# Editing an antibody Fv against mitomycin resistance protein mcrB

Target, bacterial mcrB: MRADLIKLPGIGKKMVVMLNEIGVKEIADLKGKDPLKLYEATCEKRAERMDPCVLYTYRCAVYVAETAQDKQQPELRKWWNWKDKAHENERKK

Starting Fv, with VH and VL each numbered sequentially: VH: EVQLVQSGAEVKKPGSSVKVSCKASGGTSDDYKTSWVRQAPGQGLEWMGAIAEEYGYTNYAQKFQGRVTITADESTSTAYMELSSLRSEDTAVYYCARGEFWTTYFQYWGQGTLVTVSS VL: NFMLTQPHSVSESPGKTVTISCTRSSGSSLSFTVQWYQQRPGSAPTTVIYETNKRASGVPDRFSGSIDSSSNSASLTISGLKTEDEADYYCQSIDFNTMPTVFGGGTKLTVL

A model of the two together, with the target as the first chain:
């Protein structure tokens, strides 16, 4: 159960630790989350400005967590394709 | 501890290309990003671009877009930077620098490679 | 256009303390994190301070980094100056919106 985060695209052992630090312990915890807020939480928790690739990886992770595996688009499993593509959970009016 | 060893100095004519290598040794290669930074004589440091080697993802500074190509060979732990259409103002020392792809700092630096562009 | 501004040069006598500033031209709502690199004449840069205030391995504790989170300004402070500290010092950060790594222009430290 706890090891399922490592199955997410671009999420290695160190990224699992960063997700655990902000209360994300399994894939289901990402459902409904705002990836920009997750990124900001990691930056705040670690008291440093993380590389924006962390934001892209979090966008990808939320998409994967919210999308049935057979409906996931292969290009959207590549975290770098989320550089210019905000997740729909980000920023609301 | 990681060590970055770069290829030797080169003298090039205007209009040609140069390819500099950067071999890493002594560490793990998980989730690293290798950047290329140059320094013209008497000038400061200038970031050119980077590669997240495991993913083949590249990001280039706008100034160099179209002239720079950064690649990596994971089997030899070597990154490459190729700069084309060389001009005299491309005369500089070219450094590789490495850090984890989720951080914004460089943990290790190569020794530098002098590239001289002259006619 | 995100820029990091450093003084062009500073000088101070051995044994004294010097502070080198690094000011960003504009900030986002995200925290400002700065790295510092030392470059001795004829040598490659080496990392001195990372994550604003952490010393890289082997860096003496007379080197320290700080940031004023309200002022867009970071500082490298070197106490007990030694002649071996004579070098160029570069601050570095990232512009989140355009994503390039950004270096300050560099500060030449002379130890007289």

Every structure and binding effect described here is predicted by computation, not measured.

## Mutant 1

VH Tyr55 rests on target Gly10, Trp79 and Trp80, VL Leu30 on Glu40 and Arg49, and VL Phe96 on Tyr39 and Leu55. What do VH p.Tyr55Ile, VL p.Leu30Met and VL p.Phe96Tyr do?

Result: Predicted binding is far weaker, and no reliable complex emerges. Losing the ring beside the tryptophans may contribute.

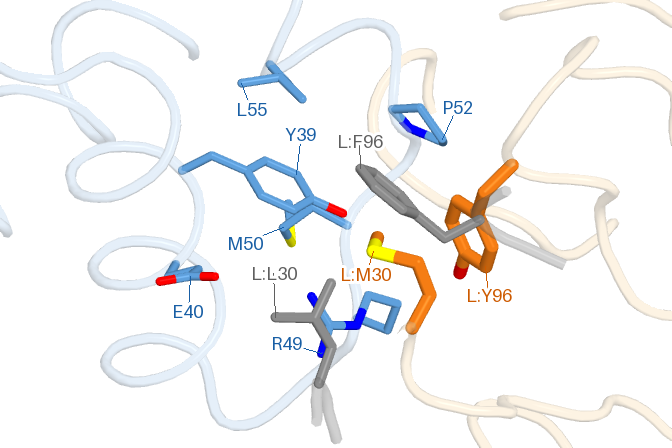
VL p.Phe96Tyr and p.Leu30Met (old gray, new orange) near target Tyr39, Glu40, Arg49 and Leu55 (blue). These views use one predicted model apiece and draw its polar contacts as dashes; the discussion ignores those that don't recur across predictions.

## Mutant 2

VH Thr104 contacts target Asp51, while VL Leu30 meets Glu40 and Arg49. How do VH p.Thr104Asn and VL p.Leu30Ser fare?

Result: They are expected to hurt. VH Asn104 hydrogen-bonds to the target's Arg49 backbone, but VL Ser30 finds no lasting partner and VL Phe96 leaves target Leu55. The new bond apparently cannot offset the other changes.

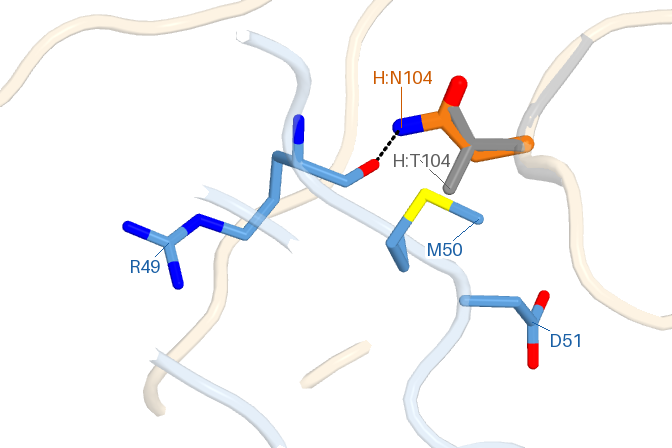
VH p.Thr104Asn beside target Arg49, Met50 and Asp51.

## Mutant 3

VH Thr103 grazes target Asp51, and VL Ser31 grazes Glu48 and Arg49. What follows from VH p.Thr103His with VL p.Ser31Asn?

Result: This mutant is predicted to bind worse. VH His103 hydrogen-bonds to target Glu48, VL Asn31 brushes Arg49, and VL Phe96 loses Leu55. These contacts offer no clear explanation.

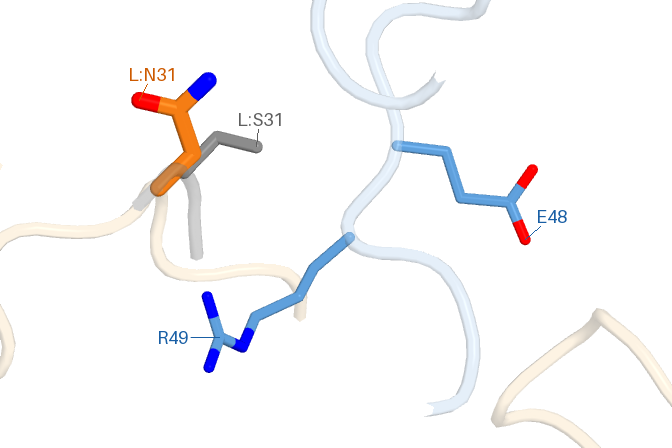
VL p.Ser31Asn beside target Glu48 and Arg49.

## Mutant 4

VH Asp31 and Asn59 skim target Gly12 and Lys83 respectively; VH Tyr55 covers Gly10, Trp79 and Trp80. What about VH p.Asp31Leu, p.Tyr55Phe and p.Asn59Ser?

Result: Predicted binding is about the same, so the template stays. VH Leu31 skims target Gly10, and VH Ser59 has no stable contact. VH Phe55 preserves the packing, suggesting the hydroxyl is dispensable.

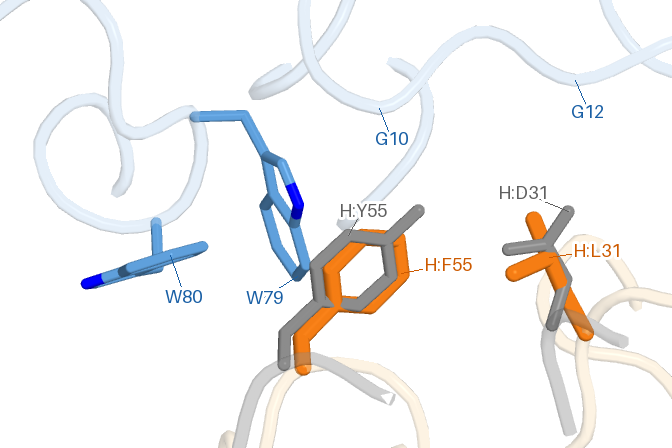
VH p.Tyr55Phe and p.Asp31Leu with target Gly10, Gly12, Trp79 and Trp80.

## Mutant 5

VH Tyr57 lies against target Cys53, Trp79 and Trp80, and VL Met99 against Pro52 and Tyr56. VL Thr33 contacts target Glu48 and Arg49, hydrogen-bonding to the latter's backbone. What happens with VH p.Tyr57Ser, VL p.Thr33Gly and VL p.Met99His?

Result: The combination is computed to be strongly unfavorable, with no dependable placement. Serine and glycine plausibly give up too much packing.

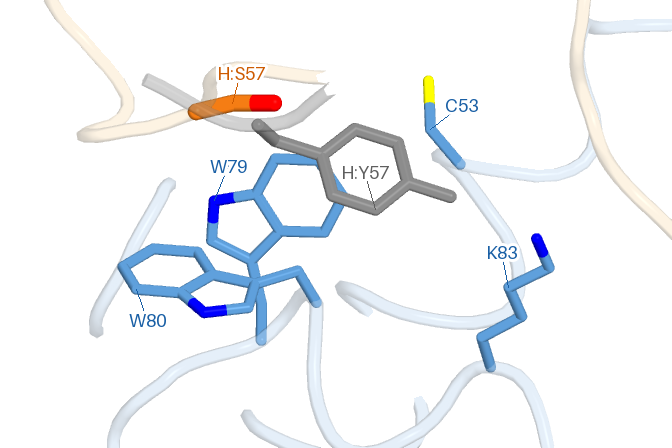
VH p.Tyr57Ser near target Cys53, Trp79, Trp80 and Lys83.

## Mutant 6

VH Ala52 has no stable partner. VH Trp102 lies against target Lys14, Met18 and Met50, bonding backbone to backbone with Asp51. How do VH p.Ala52Phe and p.Trp102Tyr fare?

Result: Predicted binding is stronger, and this mutant becomes the template. VH Phe52 reaches target Cys53 and Trp79, while VH Tyr102 keeps the old contacts and hydrogen-bonds to Lys14. VL Met99 loses its packing. Added hydrophobic burial, the new bond or both could explain the gain.

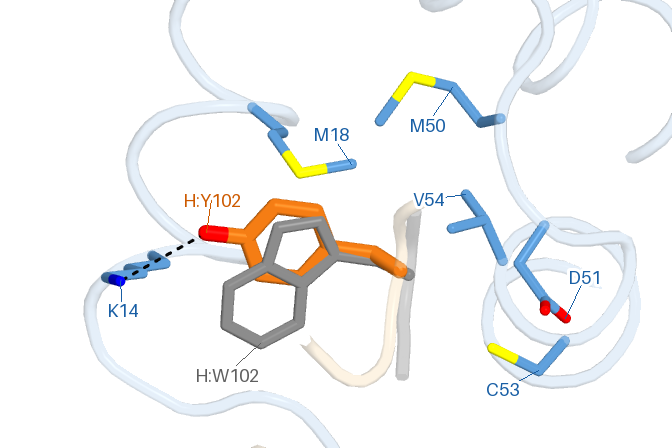
VH p.Trp102Tyr among target Lys14, Met18, Met50 and Asp51.

## Mutant 7

VH Thr103 grazes target Asp51, VL Thr33 engages Glu48 and Arg49, and VL Ile94 meets Arg49 and Pro52. What do VH p.Thr103Val, VL p.Thr33Ile and VL p.Ile94Asp do?

Result: They are predicted to weaken binding greatly. VL Asp94 gains a salt bridge to target Arg49, and VL Lys54 bonds to Ala47's backbone. VL Ile33 still contacts target Arg49 but loses the backbone bond, and VH Asn59 releases Lys83. Those losses, or the cost of burying aspartate, may dominate.

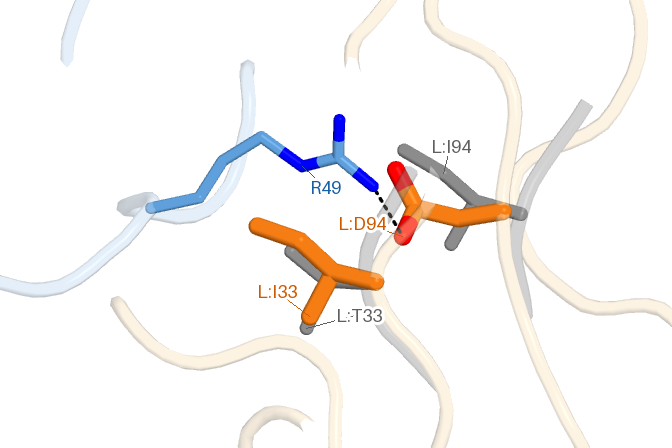
VL p.Thr33Ile and p.Ile94Asp at target Arg49, with the template overlaid on the mutant's pose.

## Mutant 8

VH Phe101 presses against target Cys53 and Trp79, and VH Thr103 grazes Asp51. What comes of VH p.Phe101Leu and p.Thr103Arg?

Result: The pair is computed to be roughly neutral and is not kept. VH Arg103 forms a salt bridge with target Glu48, but VH Glu100 loses its own with Lys14, and VH Leu101 makes only glancing contact. Gains and losses may cancel.

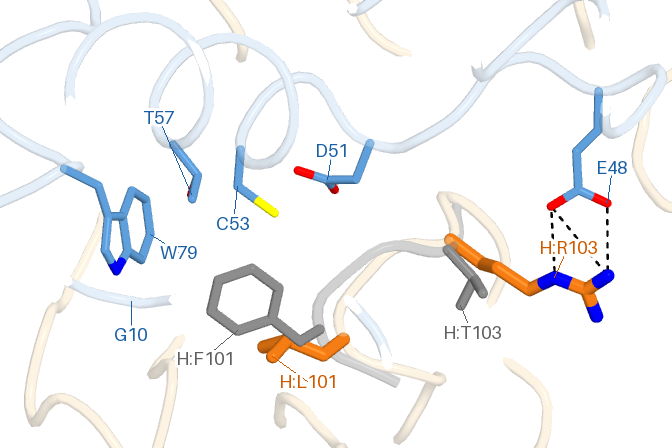
VH p.Phe101Leu and p.Thr103Arg with target Glu48, Asp51, Cys53 and Trp79.

## Mutant 9

VH Phe101 contacts target Cys53 and Trp79, and VL Ser31 makes a backbone hydrogen bond with Arg49. What about VH p.Phe101His with VL p.Ser31Asp?

Result: Predicted binding is weaker. VH His101 disengages, and both VL Asp31 and VL Thr33 lack bonds to target Arg49. Histidine may be too polar for its patch, and the lost bonds may add to the cost.

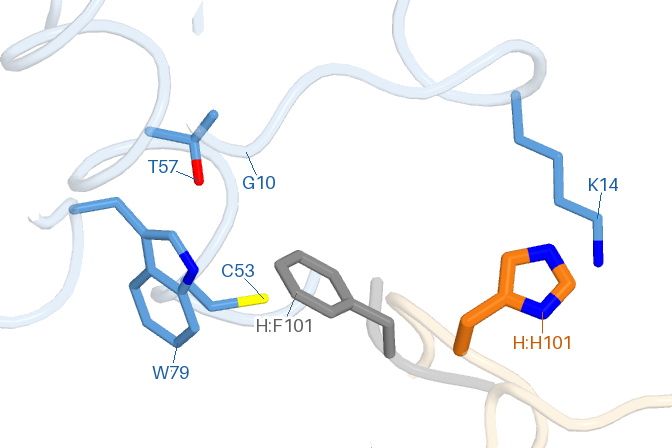
VH p.Phe101His near target Gly10, Cys53 and Trp79.

## Mutant 10

VH Tyr102 hydrogen-bonds to target Lys14, while VL Leu30 and Thr33 both pack against and bond with target Arg49. How do VH p.Tyr102Phe, VL p.Leu30Asn and VL p.Thr33Arg fare?

Result: The set is expected to hurt. VH Phe102 keeps its packing but cannot bond to target Lys14. VL Asn30 and Arg33 lose the bonds to target Arg49, although VL Glu51 gains one, and VL Ile94 stops packing there. A looser hold on that arginine is a plausible cause.

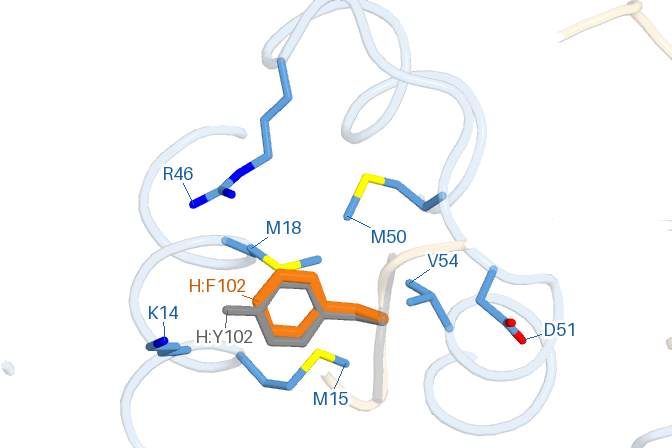
VH p.Tyr102Phe among target Lys14, Met18, Met50 and Asp51.

## Mutant 11

VH Lys33 forms a salt bridge with target Asp51, VL Leu30 meets Glu40 and Arg49, and VL Ile94 meets Arg49 and Pro52. What follows from VH p.Lys33Tyr, VL p.Leu30Asp and VL p.Ile94Leu?

Result: This mutant is predicted to bind far worse and cannot be placed reliably. Removing the charge pair is one suspect, though no edit is isolated.

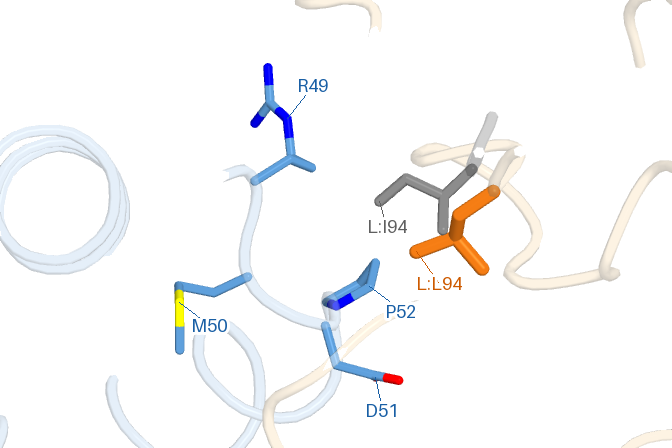
VL p.Ile94Leu beside target Arg49, Met50, Asp51 and Pro52.

## Mutant 12

VH Tyr55 covers target Gly10, Trp79 and Trp80, and VL Leu30 meets Glu40 and Arg49. What do VH p.Tyr55Asn and VL p.Leu30Trp do?

Result: They are computed to be unfavorable. VH Asn55 keeps the target tryptophans but loses Gly10, and VL Trp30 only brushes Arg49. VH Asn59 and VL Thr33 lose their hydrogen bonds. Thinner contact at both sites probably matters.

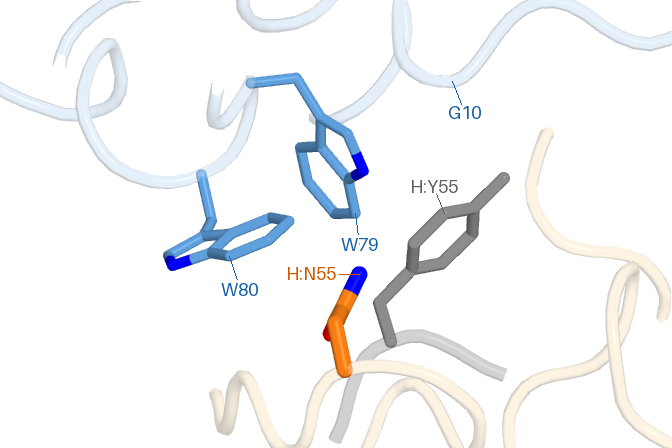
VH p.Tyr55Asn against target Gly10, Trp79 and Trp80.

## Mutant 13

VH Tyr55 covers target Gly10, Trp79 and Trp80, VL Glu51 abuts target Glu48, and VL Lys54 has no lasting partner. What happens with VH p.Tyr55Phe, VL p.Glu51Pro and VL p.Lys54Arg?

Result: They are predicted to strengthen binding, and all enter the template. VL Pro51 rests on target Glu48, which VL Arg54 grazes. VH Phe55 packs as before, while VH Asn59 releases target Lys83. Since VH Phe55 also appeared in neutral mutant 4, relief of repulsion between the glutamates seems the likelier reason.

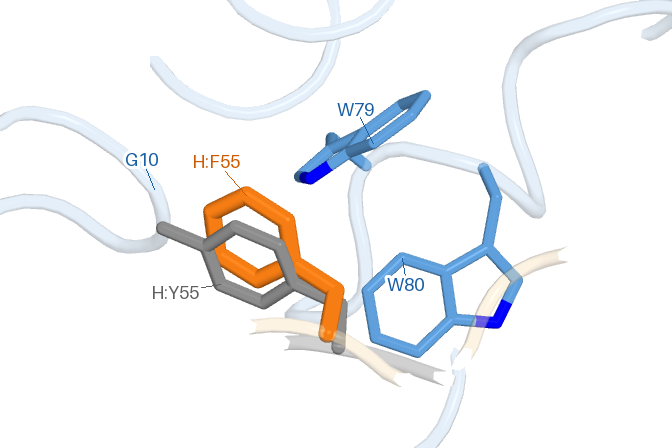
VH p.Tyr55Phe against target Gly10, Trp79 and Trp80.

## Mutant 14

VH Glu100 pairs with target Lys14, VH Phe101 contacts Cys53, and VL Ser31 hydrogen-bonds to Arg49. What about VH p.Glu100Asp, VH p.Phe101Ile and VL p.Ser31Thr?

Result: Predicted binding hardly moves, and the template stands. VH Asp100 retains the salt bridge, VH Ile101 skims target Asp51 and Cys53, and VL Thr31 makes a backbone bond with Arg49. Similar chemistry apparently suffices.

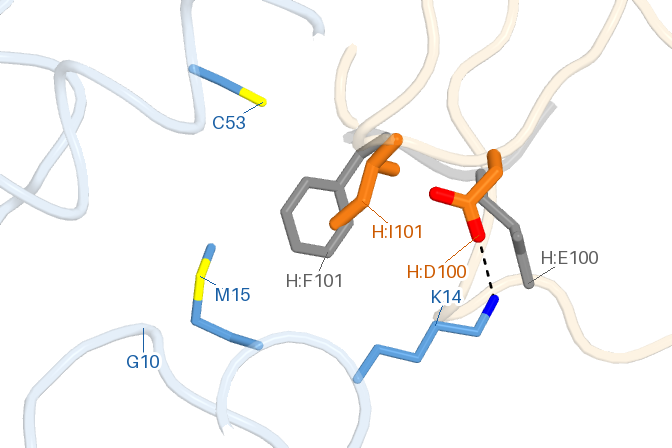
VH p.Phe101Ile and p.Glu100Asp near target Gly10, Lys14, Met15 and Cys53.

## Mutant 15

VH Phe55 covers target Gly10, Trp79 and Trp80, VH Thr104 contacts Asp51, and VL Leu30 meets Arg49. How do VH p.Phe55Leu, VH p.Thr104Asp and VL p.Leu30Glu fare?

Result: They are expected to hurt badly, leaving no trustworthy complex. Ring loss and a new negative charge beside target Asp51 are both plausible causes.

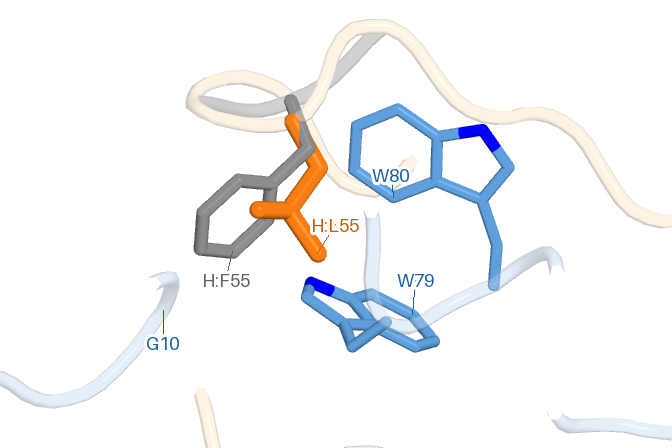
VH p.Phe55Leu near target Gly10, Trp79 and Trp80, with the mutant overlaid on the template's pose.

## Mutant 16

VL Phe32 makes no stable contact, while VL Phe96 lies against target Tyr39, Pro52 and Leu55. What comes of VL p.Phe32Met and p.Phe96Ile?

Result: The computed effect is about neutral, and neither edit is kept. VL Met32 stays unengaged, and VL Ile96 loses only target Leu55, suggesting that contact is expendable.

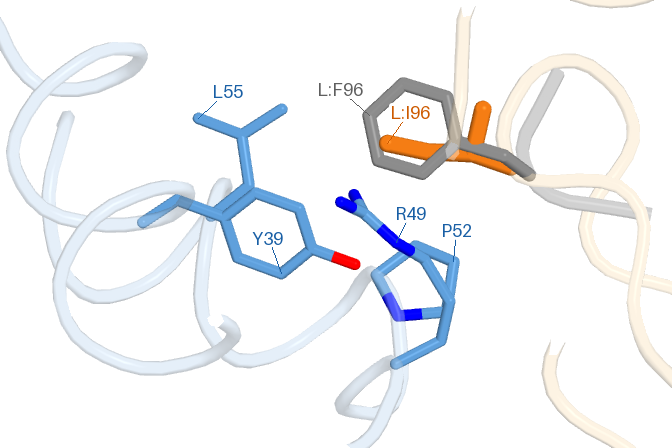
VL p.Phe96Ile among target Tyr39, Arg49, Pro52 and Leu55.

## Mutant 17

VL Leu30 and Ser31 engage target Arg49, and VL Phe96 meets Tyr39, Pro52 and Leu55. What do VL p.Leu30Glu, p.Ser31Gly and p.Phe96Ile do?

Result: Predicted binding is essentially unchanged, so the template remains. VL Glu30 sits near like-charged target Glu40, VL Gly31 brushes Arg49, and VL Ile96 keeps Tyr39 and Pro52. This tolerance suggests that losing VL Leu30 need not explain the earlier declines.

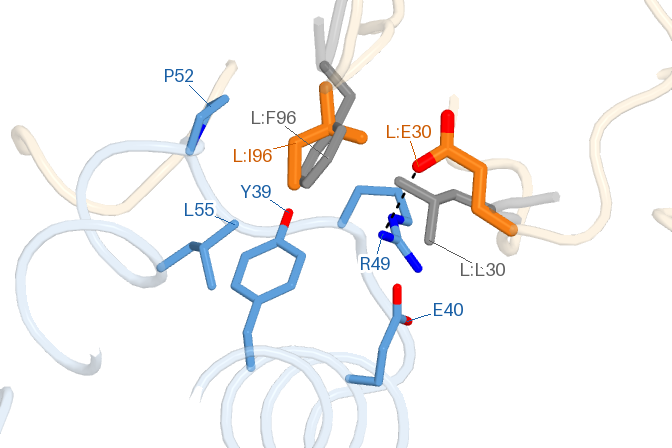
VL p.Phe96Ile and p.Leu30Glu near target Tyr39, Glu40, Arg49 and Pro52.

## What the target wants

The best design is mutant 13, carrying VH p.Ala52Phe, p.Tyr55Phe and p.Trp102Tyr with VL p.Glu51Pro and p.Lys54Arg. It is predicted to bind far better than the start, with moderate confidence in the modelled interface.

Its sequence: VH: EVQLVQSGAEVKKPGSSVKVSCKASGGTSDDYKTSWVRQAPGQGLEWMGAIFEEFGYTNYAQKFQGRVTITADESTSTAYMELSSLRSEDTAVYYCARGEFYTTYFQYWGQGTLVTVSS VL: NFMLTQPHSVSESPGKTVTISCTRSSGSSLSFTVQWYQQRPGSAPTTVIYPTNRRASGVPDRFSGSIDSSSNSASLTISGLKTEDEADYYCQSIDFNTMPTVFGGGTKLTVL

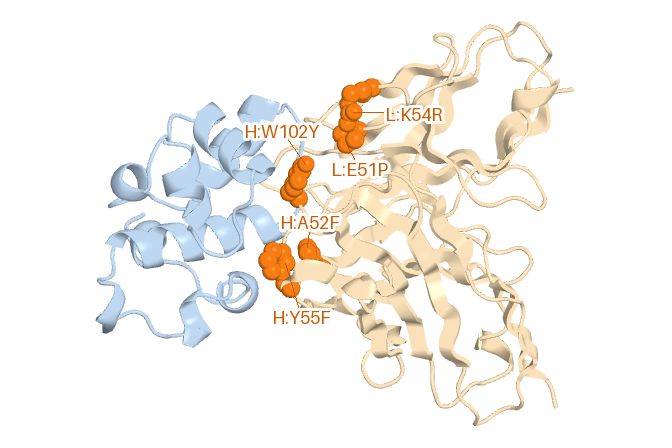
The final complex, with the target pale blue, the binder pale orange and the edited side chains as orange spheres.

The predictions favor aromatic rings at VH 52, 55 and 57 over the target patch of Gly10, Cys53, Trp79 and Trp80, with a hydrophobic side chain at VH 101. They favor VH Tyr102 against target Lys14, Met18 and Met50, and VH Lys33 paired with target Asp51. Around target Arg49 and Pro52 they favor small, hydrogen-bonding VL Thr33 and hydrophobic VL Ile94, with an uncharged VL 51 facing target Glu48. Either acid appears acceptable at VH 100, as does isoleucine at VL 96.

They disfavor removing those rings, placing acids beside target Glu48 or Asp51, and giving up VL Thr33's bond to the target backbone. Because every mutant combines edits, each of these preferences remains an inference.